Researcher: The site on this bacterial RelE/ParE family toxin, part of a type II toxin-antitoxin system, mixes exposed hydrophobic side chains with acidic ones. How does a 63-residue minibinder cover the greasy surface without leaving carboxylates buried and unpaired?

The target sequence is: MTDRVKTLIPRQAANQDAADAVDYLVREAGLEVALRFIEAFEDACLHISTHPESGSPRFGWELDRPGLRVWPVQGFGYLAFYYVEEDFVDLWRVLHTSRDIPSSLLGYLTD

The starting binder is: SKEEKYFEYNSEIADVAGDPERARKEVKRIREEVEEEELEDEDEELLAEILKRILDFFERFIQ

Predicted structure:
Amino acid sequence: MTDRVKTLIPRQAANQDAADAVDYLVREAGLEVALRFIEAFEDACLHISTHPESGSPRFGWELDRPGLRVWPVQGFGYLAFYYVEEDFVDLWRVLHTSRDIPSSLLGYLTD
Amino acid sequence: SKEEKYFEYNSEIADVAGDPERARKEVKRIREEVEEEELEDEDEELLAEILKRILDFFERFIQ
């Protein structure tokens, strides 16, 4: 029993991450795979909007970022990183698990 | 090509993500241009579908 659907607001970096992921998949895996990624990403965003407390807090602890939560884009190697605010979900990044997640996320956060 | 046009549209959407008024105008323009395109094969249909999903996502989250 969570609150009703919260508005999810992607930061510019998260929008760019998602666009880059789609472009990569169009080039490297094909159009049908890219379409399935978009569907999985939309499903992840809906889940985060509906059940924001269900995301894993583990990276927040490791990176000393209390409140940071993570939810996977199901079937793909991407993770959505977000904070839960009072009235909205603050989507910060969408990063592939093969990346150096601590460096990528810390670089964004320290700026 | 249609792929080049897709990448151009995607870049334009990303550029306006921080300005809701401009984002609404660009999304509307791009959607109209995509709907006017005559699609000749399955690859063009898939590209158009991908772009429409990106536009729908962006519109849903423009606040």

Modeller: Binder helix 1 lies against target Asp23, Val26 and Arg27, while helix 3 runs from target Leu31 past Ile38 to Leu8 and Pro10. All structures and effects here come from computed predictions and comparisons between them, not from measurement.

Researcher: Take each mutant against the template, meaning the best design so far. What does F7Q do? Binder Phe7 rests on target Asp23, Val26 and Arg27.

Modeller: It is predicted to weaken binding, and the mutant cannot be placed reliably on the target. Polar glutamine is probably a poor replacement for a ring that covers valine and the carbon atoms of neighbouring side chains. Phe7 stays.

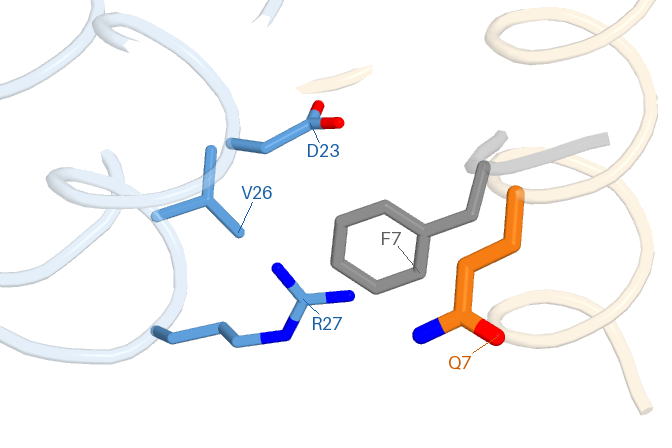
F7Q overlaid on the template's pose, with the old side chain gray, the new one orange, and target Asp23, Val26 and Arg27 blue. The close-ups each come from a single predicted structure, whose polar contacts are dashed; some don't hold up in repeat predictions, and the text doesn't count them.

Researcher: In helix 3, binder Phe57 touches target Pro10, Phe41 and Cys45. What about F57W?

Modeller: Predicted affinity is much higher, and this mutant becomes the template. Trp57 keeps those contacts, reaches target Leu8 and hydrogen-bonds to target Asn15. The indole seems to suit a hydrophobic patch with a polar rim, offering both a wider ring and an NH donor.

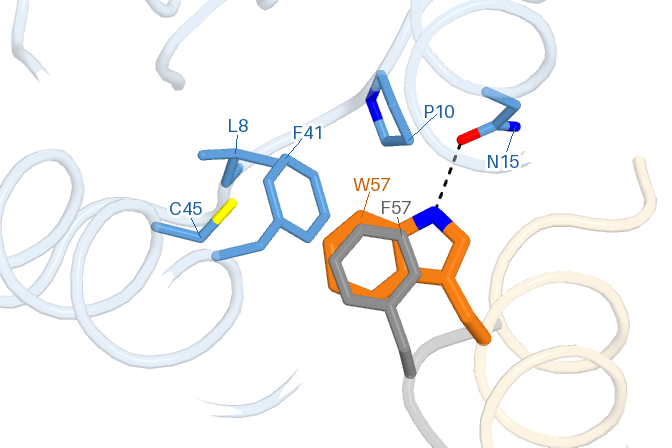
F57W with target Leu8, Pro10, Asn15, Phe41 and Cys45.

Researcher: Suppose F7W comes with R53N. Binder Phe7 covers target Asp23, Val26 and Arg27, while binder Arg53 lies on target Ile38 and forms salt bridges with Glu39 and Glu42.

Modeller: The pair is predicted to be strongly deleterious and is dropped. No trustworthy pose emerges. Short, neutral asparagine cannot make arginine's salt bridges, which may matter, but this mutant cannot separate the substitutions.

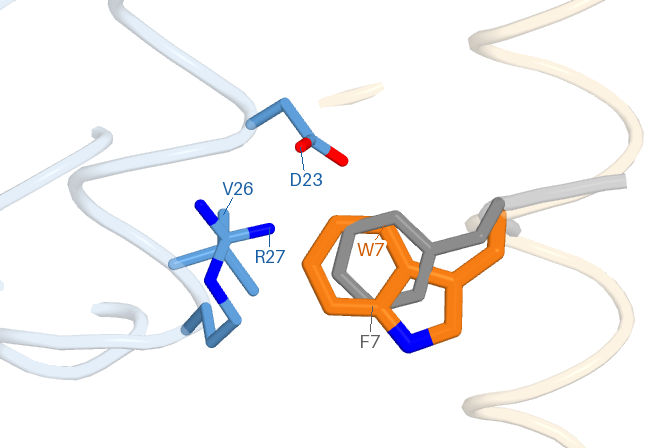
F7W with target Asp23, Val26 and Arg27.

Researcher: And W57M with F61W? Binder Trp57 contacts target Leu8, Pro10, Asn15, Phe41 and Cys45, and binder Phe61 touches target Pro10.

Modeller: Predicted affinity is lower, so the template stands. Met57 retains only target Phe41, while Trp61 lies against target Leu8, Pro10, Asn15 and Phe41. A tryptophan one turn along apparently does not make up for the lost Cys45 contact and Asn15 hydrogen bond, though either substitution could contribute.

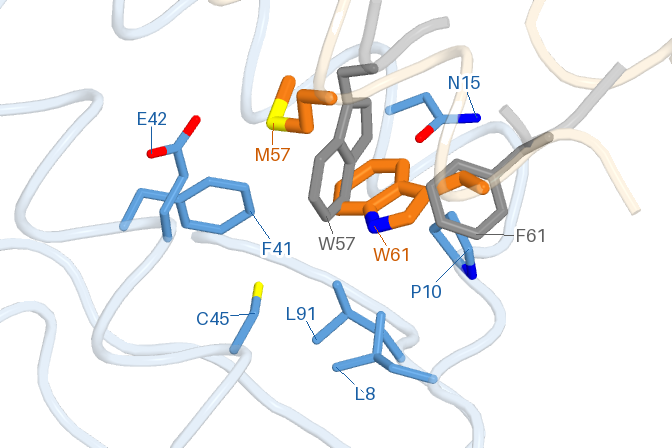
W57M and F61W with target residues including Leu8, Pro10, Asn15, Phe41 and Cys45.

Researcher: What happens with F7L and E49L? Binder Phe7 sits on target Asp23, Val26 and Arg27, and binder Glu49 leans on target Leu35.

Modeller: Together they are predicted to weaken binding greatly, and neither is kept. Leu7 misses target Val26, Leu49 finds no lasting partner, and binder Tyr6 loses its hydrogen bond to target Asp23. These losses seem to outweigh new contacts from binder Ala17 to target Asn15 and binder Phe61 to target Leu8. Each substitution's share is unknown.

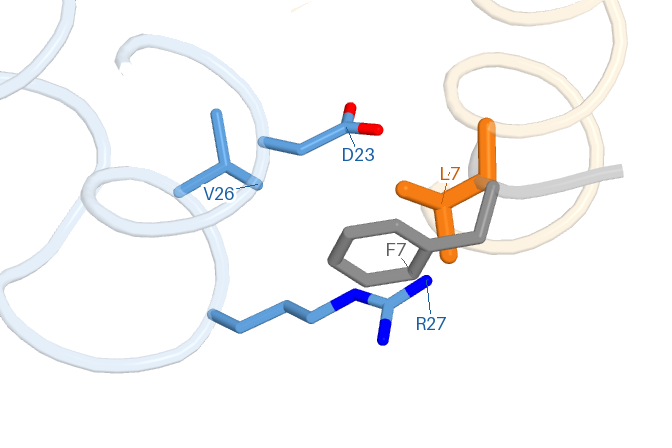
F7L with target Asp23, Val26 and Arg27.

Researcher: Binder Asn10, in helix 1, hydrogen-bonds to target Asp23. How does N10R fare?

Modeller: It is predicted to strengthen binding greatly and joins the template. Arg10 lies against target Asp23 and forms salt bridges with both Asp20 and Asp23. Binder Ile50 and Ile54 also gain contacts with target Val26 and Val22, respectively. A long side chain with a broad, positive tip probably suits carboxylates spaced a helical turn apart.

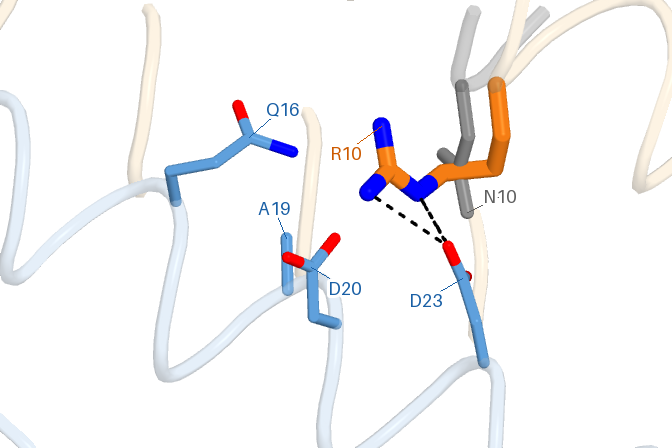
N10R with target Gln16, Ala19, Asp20 and Asp23.

Researcher: Consider D43W with F61Y, at opposite ends of helix 3. Binder Asp43 touches target Leu31, and binder Phe61 touches target Pro10.

Modeller: This mutant is predicted to be beneficial, and both substitutions carry forward. Trp43 still meets target Leu31, and Tyr61 covers target Leu8 as well as Pro10. An indole is plausibly a better neighbour for leucine than a carboxylate is, but the gain could come from either end.

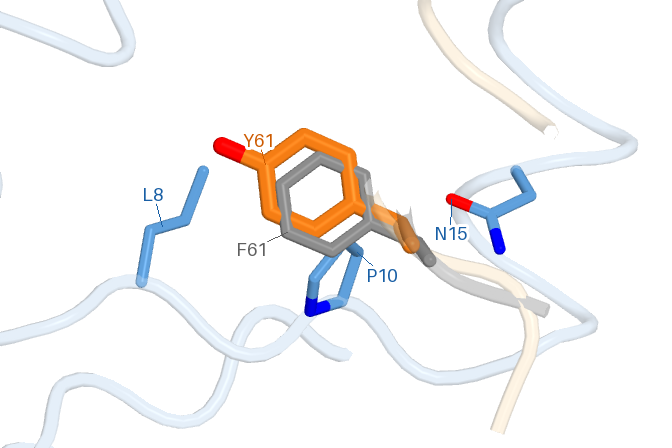
F61Y with target Leu8, Pro10 and Asn15.

Researcher: Binder Leu47 also sits against target Leu31. What does L47R do?

Modeller: Predicted affinity is far lower, with no dependable bound arrangement, so Leu47 remains. The likely difficulty is putting a charge among the hydrophobic side chains gathered around target Leu31.

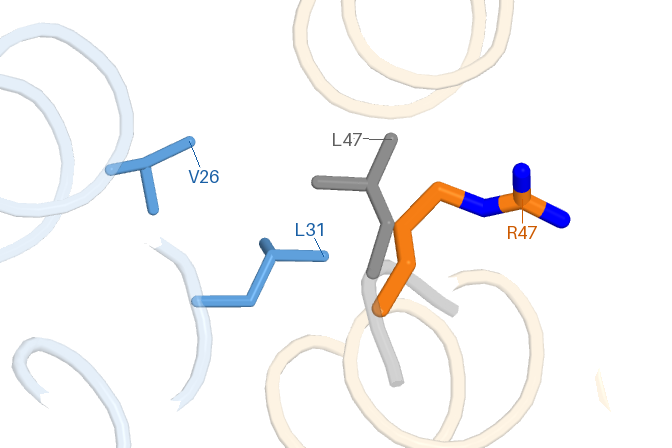
L47R with target Val26 and Leu31.

Researcher: In the current template, binder Arg10 touches target Ala19 and pairs with Asp20 and Asp23. What about R10M?

Modeller: That substitution is predicted to be strongly deleterious and is set aside. Met10 contacts target Val26 instead. Binder Leu46 also loses target Glu32, and binder Trp57 loses target Leu8. Length without charge appears insufficient beside these aspartates.

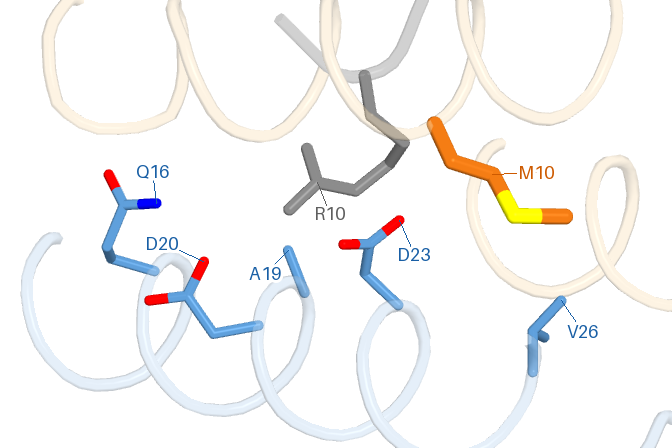
R10M with target Gln16, Ala19, Asp20, Asp23 and Val26.

Researcher: And R10Q, which puts a polar amide in place of the same salt-bridging arginine?

Modeller: It is predicted to weaken binding sharply, so Arg10 stays. Gln10 touches and hydrogen-bonds to target Asp23 but does not engage Asp20, and binder Trp57 loses target Leu8. A neutral hydrogen bond probably cannot replace charge pairing across both aspartates.

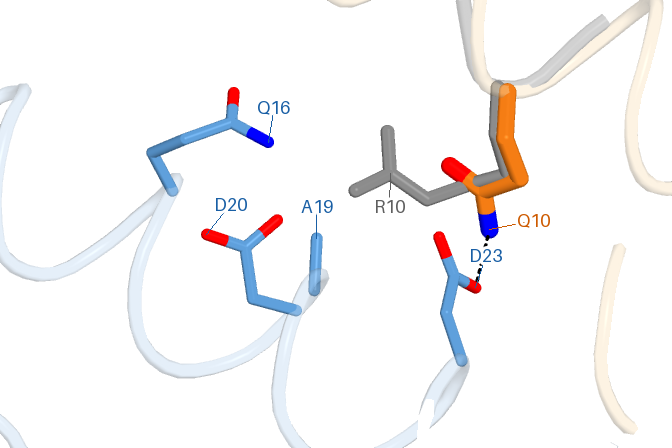
R10Q with target Gln16, Ala19, Asp20 and Asp23.

Researcher: L47A shortens the binder leucine that meets target Leu31. What is the result?

Modeller: Predicted affinity is much lower, and the template is unchanged. Ala47 still touches Leu31, but binder Tyr6 loses its hydrogen bond to target Asp23, and binder Arg10 loses target Ala19 and Asp20. Leucine's bulk may help seat the binder so that helix 1 meets its partners.

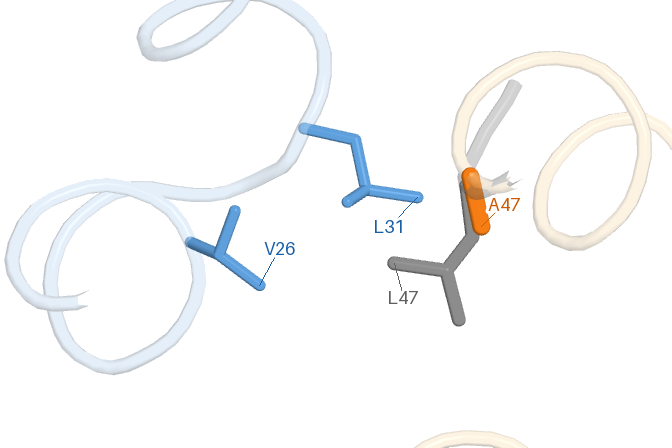
L47A with target Val26 and Leu31.

Researcher: Binder Ala17, in a loop, only grazes target Gln12 and Gln16. How does A17L compare?

Modeller: It is predicted to be highly deleterious and is not adopted. Leu17 makes no persistent target contact. Binder Arg10 loses target Ala19 and Asp20, and binder Leu47 loses target Leu31. The local contacts do not explain this, though a larger residue might reshape the loop and shift the helices.

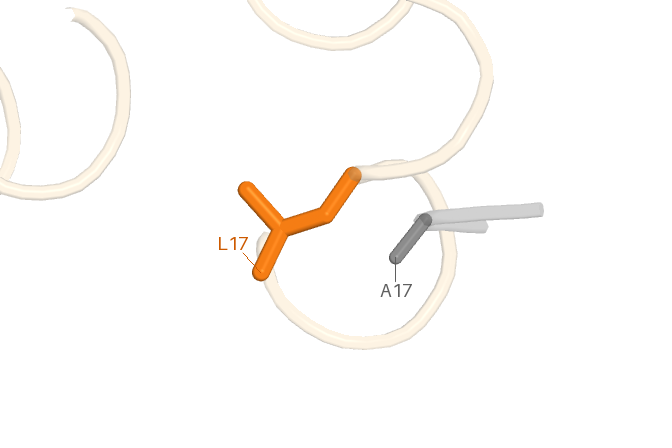
A17L with the old binder overlaid on the new pose and no target residue near enough to draw.

Researcher: What about R53F? Binder Arg53 now rests on target Ile38 and forms a salt bridge with Glu42.

Modeller: The substitution is predicted to weaken binding greatly, so Arg53 is retained. Phe53 contacts target Val22, Ile38, Phe41 and Glu42. Binder Ile54 gains target Ala19, and binder Trp57 and Tyr61 settle against target Asn15. However, the Glu42 salt bridge disappears, binder Arg10 loses target Ala19 and Asp20, and binder Leu47 loses target Leu31. The added packing seems not to repay the lost charge pairs.

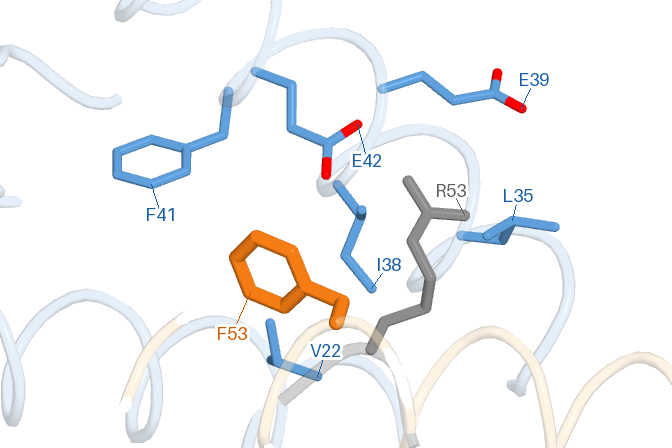
R53F with target Val22, Leu35, Ile38, Glu39, Phe41 and Glu42.

Researcher: Take Y6V with L46Y. Binder Tyr6 hydrogen-bonds to target Asp23 and lies on it and Val26, while binder Leu46 touches target Leu31 and Glu32.

Modeller: For this pair, predicted affinity is far lower, and neither is kept. The pose is too uncertain to read contacts from. Valine lacks tyrosine's reach and hydroxyl, and Tyr46 might crowd the target helix, but their effects cannot be told apart.

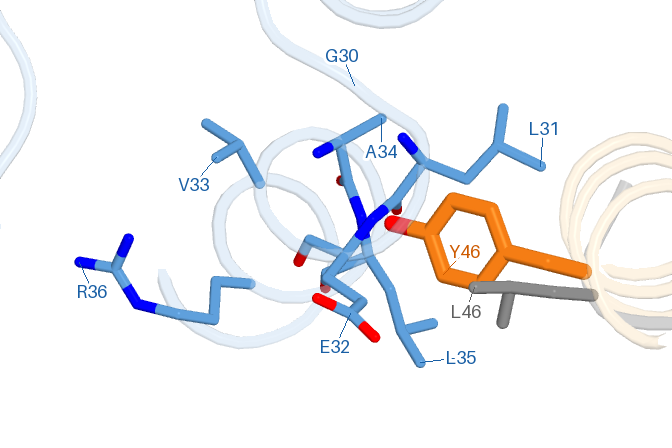
L46Y overlaid on the template's pose, with target residues including Leu31, Glu32 and Leu35.

Researcher: What does F7W do alone? Binder Phe7 still covers target Asp23, Val26 and Arg27.

Modeller: It is predicted to be deleterious, so Phe7 stays. Trp7 touches the same residues, but binder Arg10 loses target Ala19 and Asp20, and binder Leu46 loses target Glu32. The larger ring may nudge the binder out of position. The drop is smaller than with R53N included, which suggests R53N had its own cost, although the templates differ.

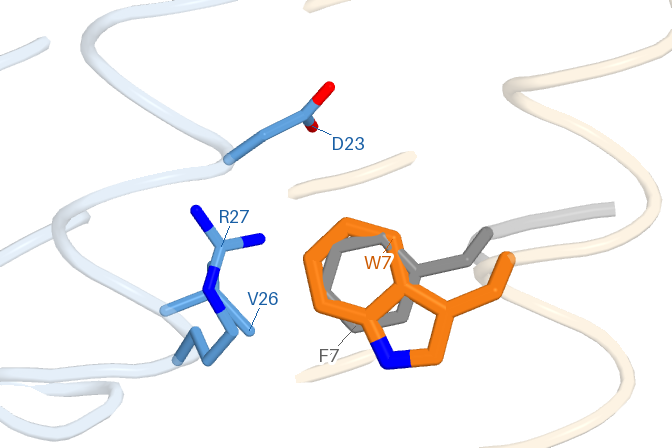
F7W with target Asp23, Val26 and Arg27.

Researcher: And R10K? It swaps one positive residue for another where binder Arg10 meets target Ala19, Asp20 and Asp23.

Modeller: Predicted affinity is much lower, and the template keeps arginine. Lys10 forms a salt bridge with target Asp23 and hydrogen-bonds to the Ala19 backbone, but misses Asp20. Binder Trp57 loses target Leu8, and binder Phe58 loses target Ala19. Lysine's compact ammonium group probably cannot span the aspartates as guanidinium does.

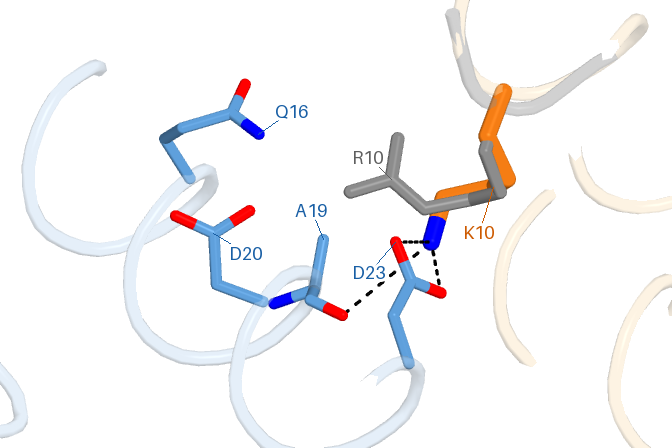
R10K with target Gln16, Ala19, Asp20 and Asp23.

Researcher: Which design is best overall?

Modeller: The one carrying N10R, D43W, F57W and F61Y. Its predicted affinity is far higher than the starting binder's, and its interface is modelled with confidence.

Its sequence is: SKEEKYFEYRSEIADVAGDPERARKEVKRIREEVEEEELEDEWEELLAEILKRILDWFERYIQ

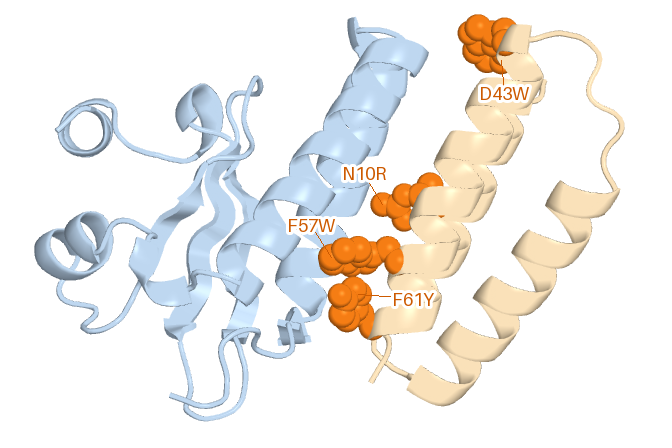
The final complex, with the target pale blue, the binder pale orange and side chains that differ from the start as orange spheres.

Researcher: So what does this target want from a binder?

Modeller: The predictions most clearly favor arginine at binder position 10, spanning target Asp20 and Asp23, and tryptophan at 57, covering target Leu8, Pro10, Phe41 and Cys45 while hydrogen-bonding to Asn15. They also favor binder Phe7 over target Val26, binder Leu47 against target Leu31, and binder Arg53 paired with target Glu42. Binder Trp43 and Tyr61 are supported only as a pair, as is keeping Tyr6 and Leu46. Binder Ile50, Ile54 and Phe58 supply further hydrophobic contact, though no mutant probes them.

The predictions disfavor methionine, glutamine and even lysine in place of binder Arg10, glutamine or tryptophan at 7, arginine or alanine at 47, phenylalanine at 53 and leucine at loop position 17. Extra hydrophobic bulk appears useful only where it fits and leaves the salt bridges to the target's acidic residues in place.